The target was the RNase III domain of ribonuclease 3 from Helicobacter pylori.

Target sequence: YTTLEKALGYSFKDKRLLEQALTHKSCKLALNNERLEFLGDAVLGLVIGELLYHKFYQYDEGKLSKLRAAIVSAHGFTKLAKAIALQDYLRVSSSEEISKGREKPSILSSAFEALMAGVYLEAG

Starting nanobody, numbered sequentially along its chain: QVQLQESGGGLVQAGGSLRLSCTTSGRIANRWSMSWFRQAPGEEREFVGAINLGDDNTYYADSVKGRFTISRDNAKNTFYLQMNSLKTEDTAVYYCAAGILFLPELEEFYAYWGQGTQVTVSS

Computed backbone of the complex, before any changes:
Amino acid sequence: YTTLEKALGYSFKDKRLLEQALTHKSCKLALNNERLEFLGDAVLGLVIGELLYHKFYQYDEGKLSKLRAAIVSAHGFTKLAKAIALQDYLRVSSSEEISKGREKPSILSSAFEALMAGVYLEAG
Amino acid sequence: QVQLQESGGGLVQAGGSLRLSCTTSGRIANRWSMSWFRQAPGEEREFVGAINLGDDNTYYADSVKGRFTISRDNAKNTFYLQMNSLKTEDTAVYYCAAGILFLPELEEFYAYWGQGTQVTVSS
């Protein structure tokens, strides 16, 4: 995980949390990334919103909302996930592997949100 | 709105050392990162290194790892880039930036930027 954590800019203290964020529900394990994805969606909305608020302080709310919607989206998160090669670290079932689940936008975007939730839970 | 100001740039011989400073005009939240970028003439701006303000973990580009060190002094609202074993290819304008905690190499994720300080390494 060292290469992933370097690209992310964060090193997990509890690697089990990192492993959970990378675990798709298809594995049918007791812990998967679904609850982390739920939290991560809220975390990313807040963090990107705060970034845009400070970066584009002259923009009105309408422009800020439009910019946030472009980044905080399944497409936007998929691009960010690919930028850190997140597909290489995912845990999916053998049937998801056969259907190339590691490359599916929905699986990648969910894992990215879950990963950000993991960072938030540790770093606050 | 926070202002960032770099200082400490100058001319130095290859193999030498230089310390850059980045002073902030206001508080930067602990959930943010402070980073250094550099831009040589005619090139794109590139990531040098970052410090996570929450836990002081540091991250470096491969081209500077082992030679450059980032640190901070909270009492002075100042961040440092210690540059050792300088090479001519380190010649660039150096920028400090403040942005969100993760993906430190993405310039888009930085809200505040300094004006830059020139570092010139002569052989």

Every structure and binding outcome described here was predicted by computation, and none came from an experiment.

## Round 1

The CDR2 substitutions D55L and D56G left predicted binding essentially unchanged, and the starting design was retained. Leucine rested against target Y10, which the aspartate had only grazed, while position 56 made no lasting contact in either form. Binder K65 also came near the like-charged target K6, possibly offsetting the added packing.

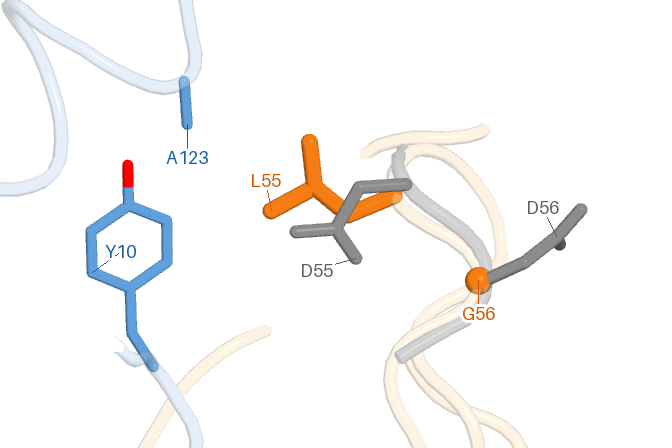
D55L and D56G, with old side chains in gray, new ones in orange, and target Y10 and A123 in blue. In every panel, a dashed line is a polar contact in that particular model; some don't hold up in repeat predictions, and the text doesn't count them.

## Round 2

E108Q and A111Q, in CDR3, produced no appreciable predicted change and were not kept. E108 had brushed target L51 and K55, whereas Q108 hydrogen-bonded to K55 through its backbone. Q111 lay against target H54 and K55 as the alanine had, suggesting room for a longer, flexible side chain.

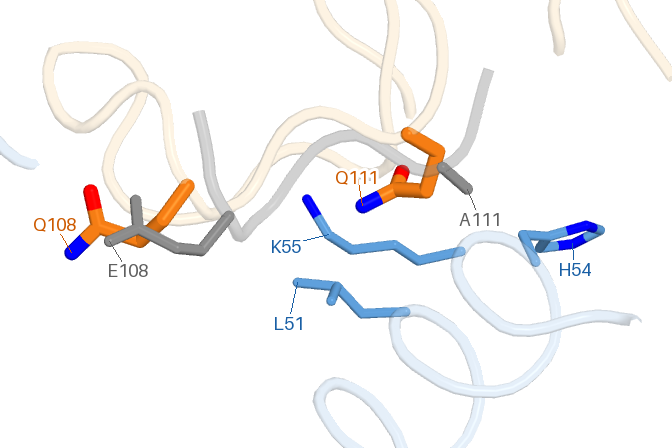
E108Q and A111Q beside target L51, H54 and K55.

## Round 3

G54R in CDR2 and L101P in CDR3 gave a predicted gain, making this the best design so far. Where glycine had made no stable contact, R54 packed against target A123 and G124 and hydrogen-bonded to the A123 backbone. Position 101 touched the target only lightly before and after. Arginine's reach suits exposed backbone carbonyls, and proline may have stiffened CDR3, but neither substitution was tested alone.

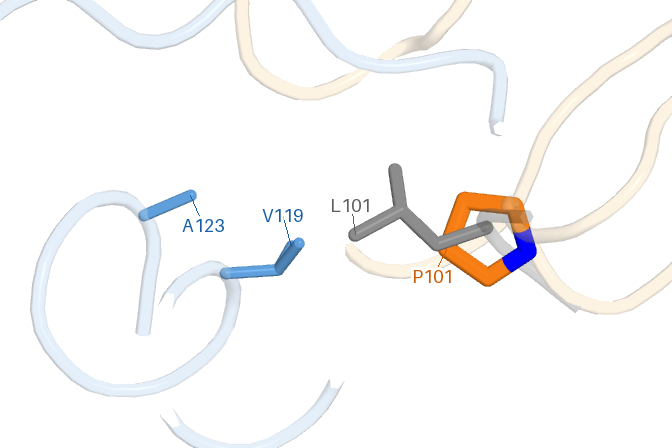
L101P with target V119 and A123.

## Round 4

A29P and S33A in CDR1, with I100V and F109L in CDR3, brought a slight predicted gain and were all carried forward. P29 met target helix residues E50 and H54, which alanine had not engaged, while position 33 stayed out of contact. V100 preserved the packing against target V47 and L51. L109 gave up most of phenylalanine's contact with target I48, L51 and L80. New contacts elsewhere may have compensated: binder W32 hydrogen-bonded to target E50 and met L51, and binder L106 reached target A83.

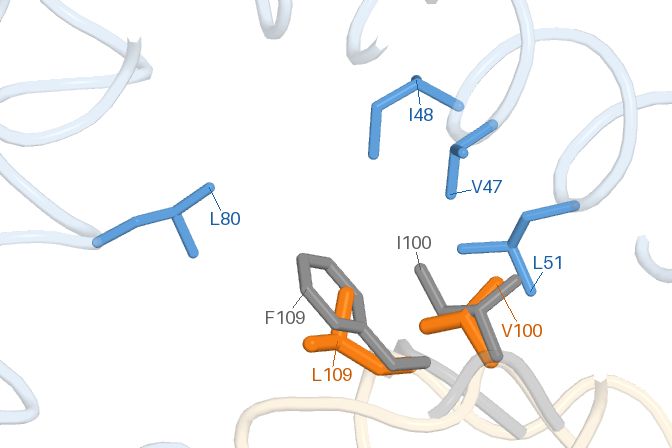
I100V and F109L with target V47, I48, L51 and L80.

## Round 5

Combining P29A, A33N, D56G and V100I was neutral in the prediction, so the round 4 design stayed. A29 lost proline's packing against target E50 and H54, suggesting that this contact was dispensable. Isoleucine covered target V47 and L51 as valine had, and binder positions 33 and 56 remained unengaged.

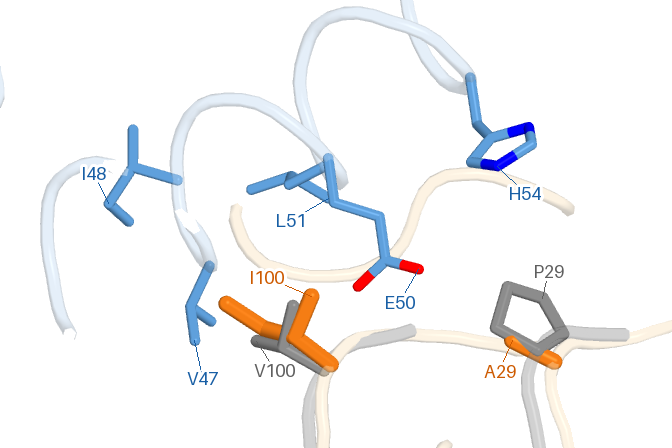
V100I and P29A near target V47, E50, L51 and H54.

## Round 6

L103V and P104V yielded neither a predicted gain nor a loss and were set aside. Binder L103 had formed a main-chain hydrogen bond with target L8 and lain against L80, I84 and F112. The shorter valine met target A83 and I84. V104 exchanged proline's contact with target G9 for packing and a main-chain bond at A7, so one backbone anchor may have replaced another.

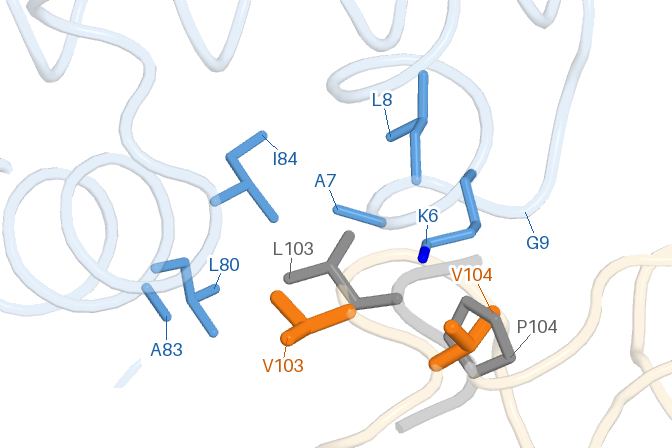
L103V and P104V with target A7, L8, G9, L80, A83 and I84.

## Round 7

With R54L and F102M, predicted binding held level, and neither was adopted. L54 still touched target A123 but lacked arginine's hydrogen bonds to the A123 and G124 backbone. M102 kept the contact with target M116 and traded V47 for L44, suggesting that this hydrophobic patch did not require an aromatic ring.

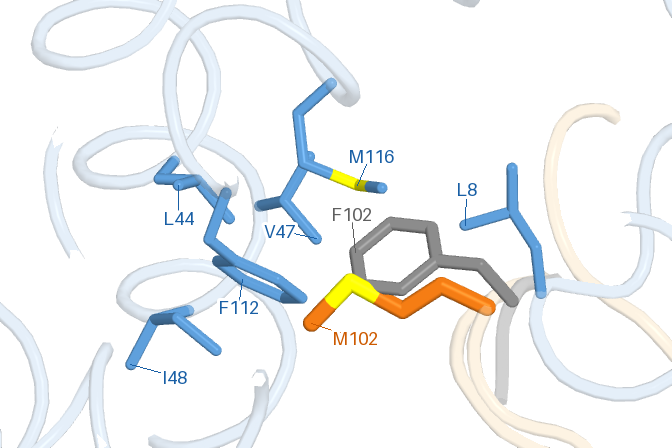
F102M among target L8, L44, V47, I48, F112 and M116.

## Round 8

The reversions R54G and L109F made no evident difference to predicted binding and were not retained. Glycine gave up the contacts with target A123 and G124, while phenylalanine recovered those with target I48, L51 and L80. The two effects may have cancelled, or both may have been small.

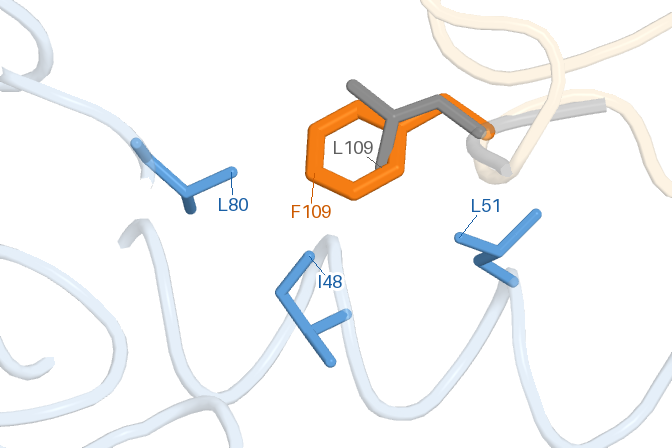
L109F with target I48, L51 and L80.

## Round 9

P101I and L103A led to a predicted loss and were rejected. I101 packed against target G9, which proline had only skimmed. A103 lost the main-chain bond to target L8 and the packing against L80, I84 and F112. Alanine was plausibly too small to hold the loop on this nonpolar surface, although removing the proline could also have contributed.

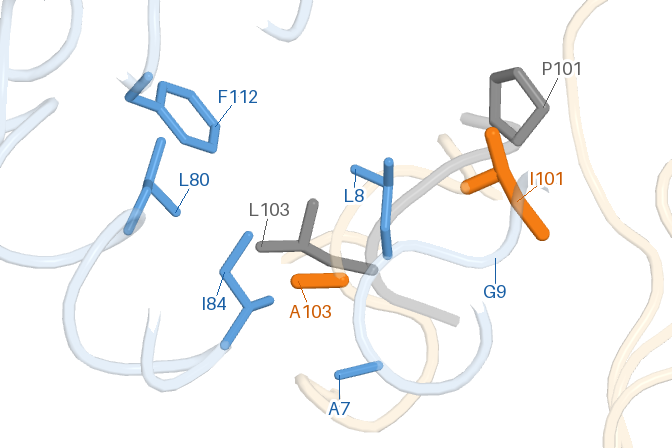
L103A and P101I with target L8, G9, L80, I84 and F112.

## Round 10

R31K, Y59F, L106N and A111L together caused a large predicted loss and were discarded. The nanobody could no longer be placed reliably, leaving no new contacts to interpret. Previously, binder Y59 had packed against target G9 and bonded to its backbone, L106 had met target A83, and A111 had met target H54 and K55. Binder R31 had lacked a stable partner. Loss of the tyrosine hydroxyl was one of several possible causes.

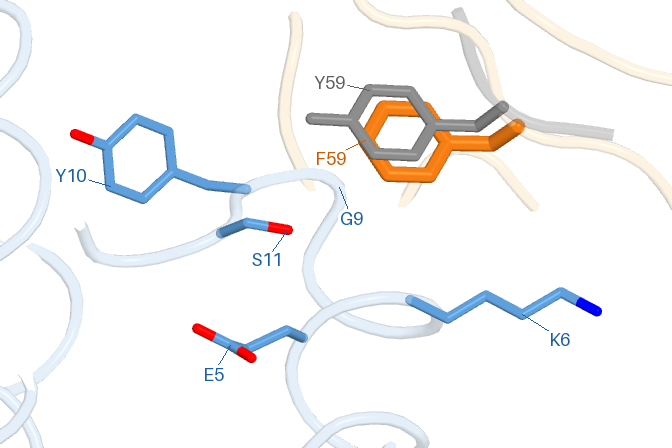
Y59F with target E5, K6, G9, Y10 and S11.

## Round 11

R31H, E108W, A111E and Y112S also gave a large predicted loss and were dropped. Again, no dependable binding geometry emerged. In the best design so far, A111 and Y112 both lay against target H54, with Y112 also hydrogen-bonding to it, whereas R31 and E108 made little contact. Disruption around the histidine was a plausible but untested explanation.

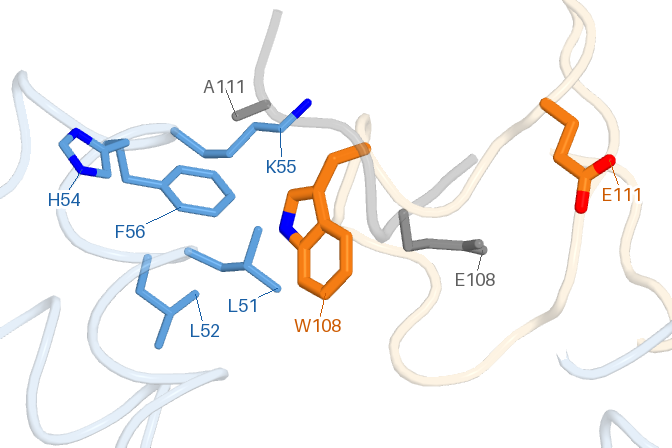
E108W and A111E with target L51, L52, H54, K55 and F56.

## Round 12

For Y59H with A111Y, the prediction was a large loss, and the pair was not kept. Histidine packed against and hydrogen-bonded to target K6 instead of G9. Y111 added target L51 to alanine's contacts with H54 and K55, while binder W32 lost its packing against target E50 and L51. Either crowding by the new tyrosine or the shift at position 59 could have been responsible.

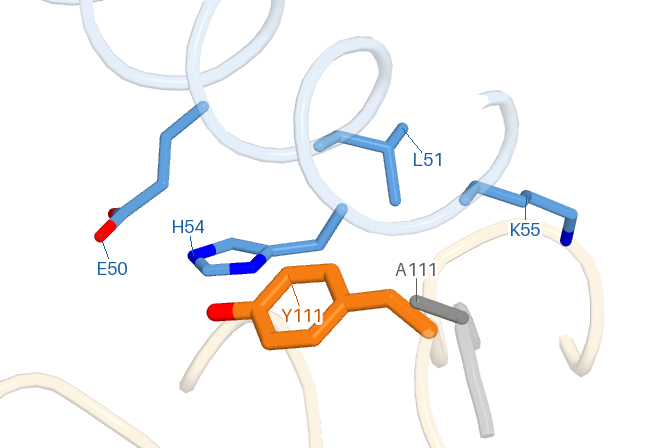
A111Y with target E50, L51, H54 and K55.

## Round 13

N57R, P104I, E105D and L109F resulted in a predicted loss, leaving the round 4 design in place. R57 newly reached target S11, I104 added packing and a main-chain bond at target A7, and F109 packed against target L51 and L80. Position 105 stayed free. However, binder W32 lost its hydrogen bond and packing with target E50, and P29 left target H54. Weaker CDR1 engagement may have outweighed the additions.

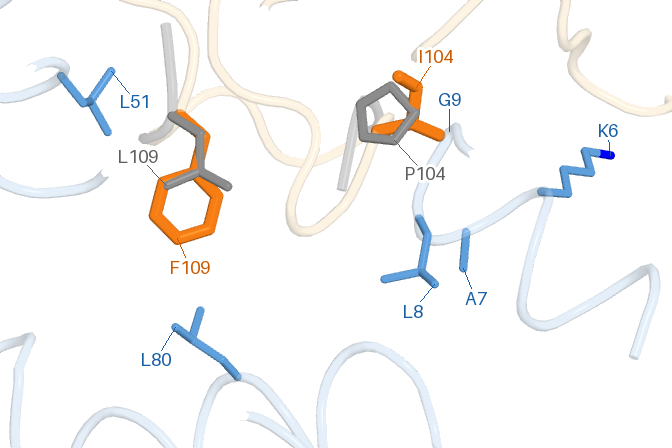
P104I and L109F with target A7, G9, L51 and L80.

## Round 14

E105G and L109G incurred a predicted loss and were not carried forward. Their own contacts did not explain it, since position 105 remained unengaged and 109 still only grazed target L51. The glycines may have loosened CDR3. Elsewhere, hydrogen bonds were rearranged, with binder R54 and Y60 losing those to target G124 and K6, respectively.

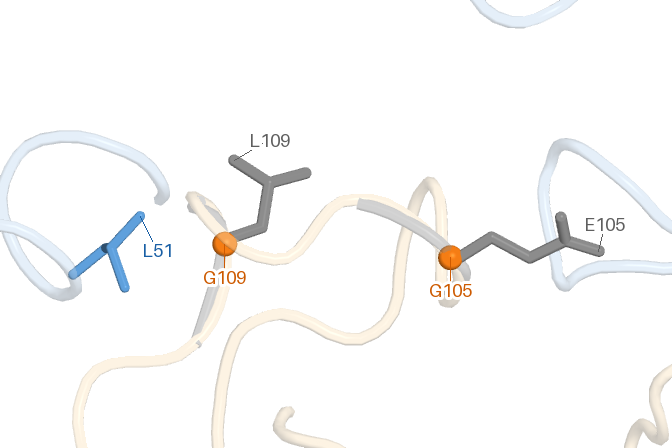
L109G and E105G with target L51.

## Round 15

D55L and N57S gave a slight predicted gain and were kept. Unlike the unengaged aspartate, L55 settled against target Y10 and A123, both suitable partners for a nonpolar side chain. Position 57 made no stable contact either way. D55L had been part of a neutral pair in round 1, so any benefit from it may have depended on the surrounding substitutions.

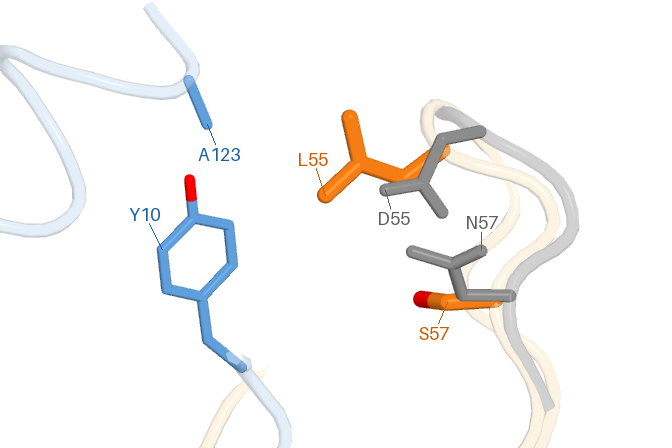
D55L and N57S with target Y10 and A123.

## Final design and target preferences

The round 15 design was the best overall, with a confidently modelled interface and a large predicted gain over the start. It carried A29P, S33A, G54R, D55L, N57S, I100V, L101P and F109L.

Final sequence: QVQLQESGGGLVQAGGSLRLSCTTSGRIPNRWAMSWFRQAPGEEREFVGAINLRLDSTYYADSVKGRFTISRDNAKNTFYLQMNSLKTEDTAVYYCAAGVPFLPELEELYAYWGQGTQVTVSS

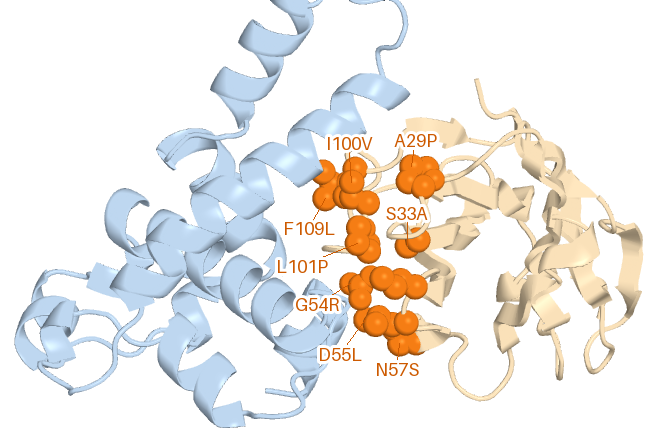
The final complex, with the target in pale blue, the binder in pale orange, and side chains that differ from the start as orange spheres.

The predictions favored a hydrophobic CDR3 laid across the target helices. Binder position 100 accepted valine or isoleucine against target V47 and L51, and position 102 accepted phenylalanine or methionine against target M116. Leucine at 103 covered target L80, I84 and F112 while bonding to the L8 backbone, and valine was tolerated there alongside P104V.

Around this core, the favored designs retained aromatic hydrogen bond donors: W32 at target E50, Y59 at the target G9 and Y10 backbone, and Y112 at target H54. Framework D62 formed a salt bridge with target K6. R54 and L55 extended the interface to target A123, although the arginine appeared replaceable.

The predictions argued against alanine at binder position 103, paired glycines in CDR3, replacement of R31, Y59 or Y112, and leucine, glutamate or tyrosine at 111, where alanine or glutamine served. Each of these cautions came from combined substitutions. Overall, the models favored added contacts that left the hydrophobic core and its aromatic rim in place.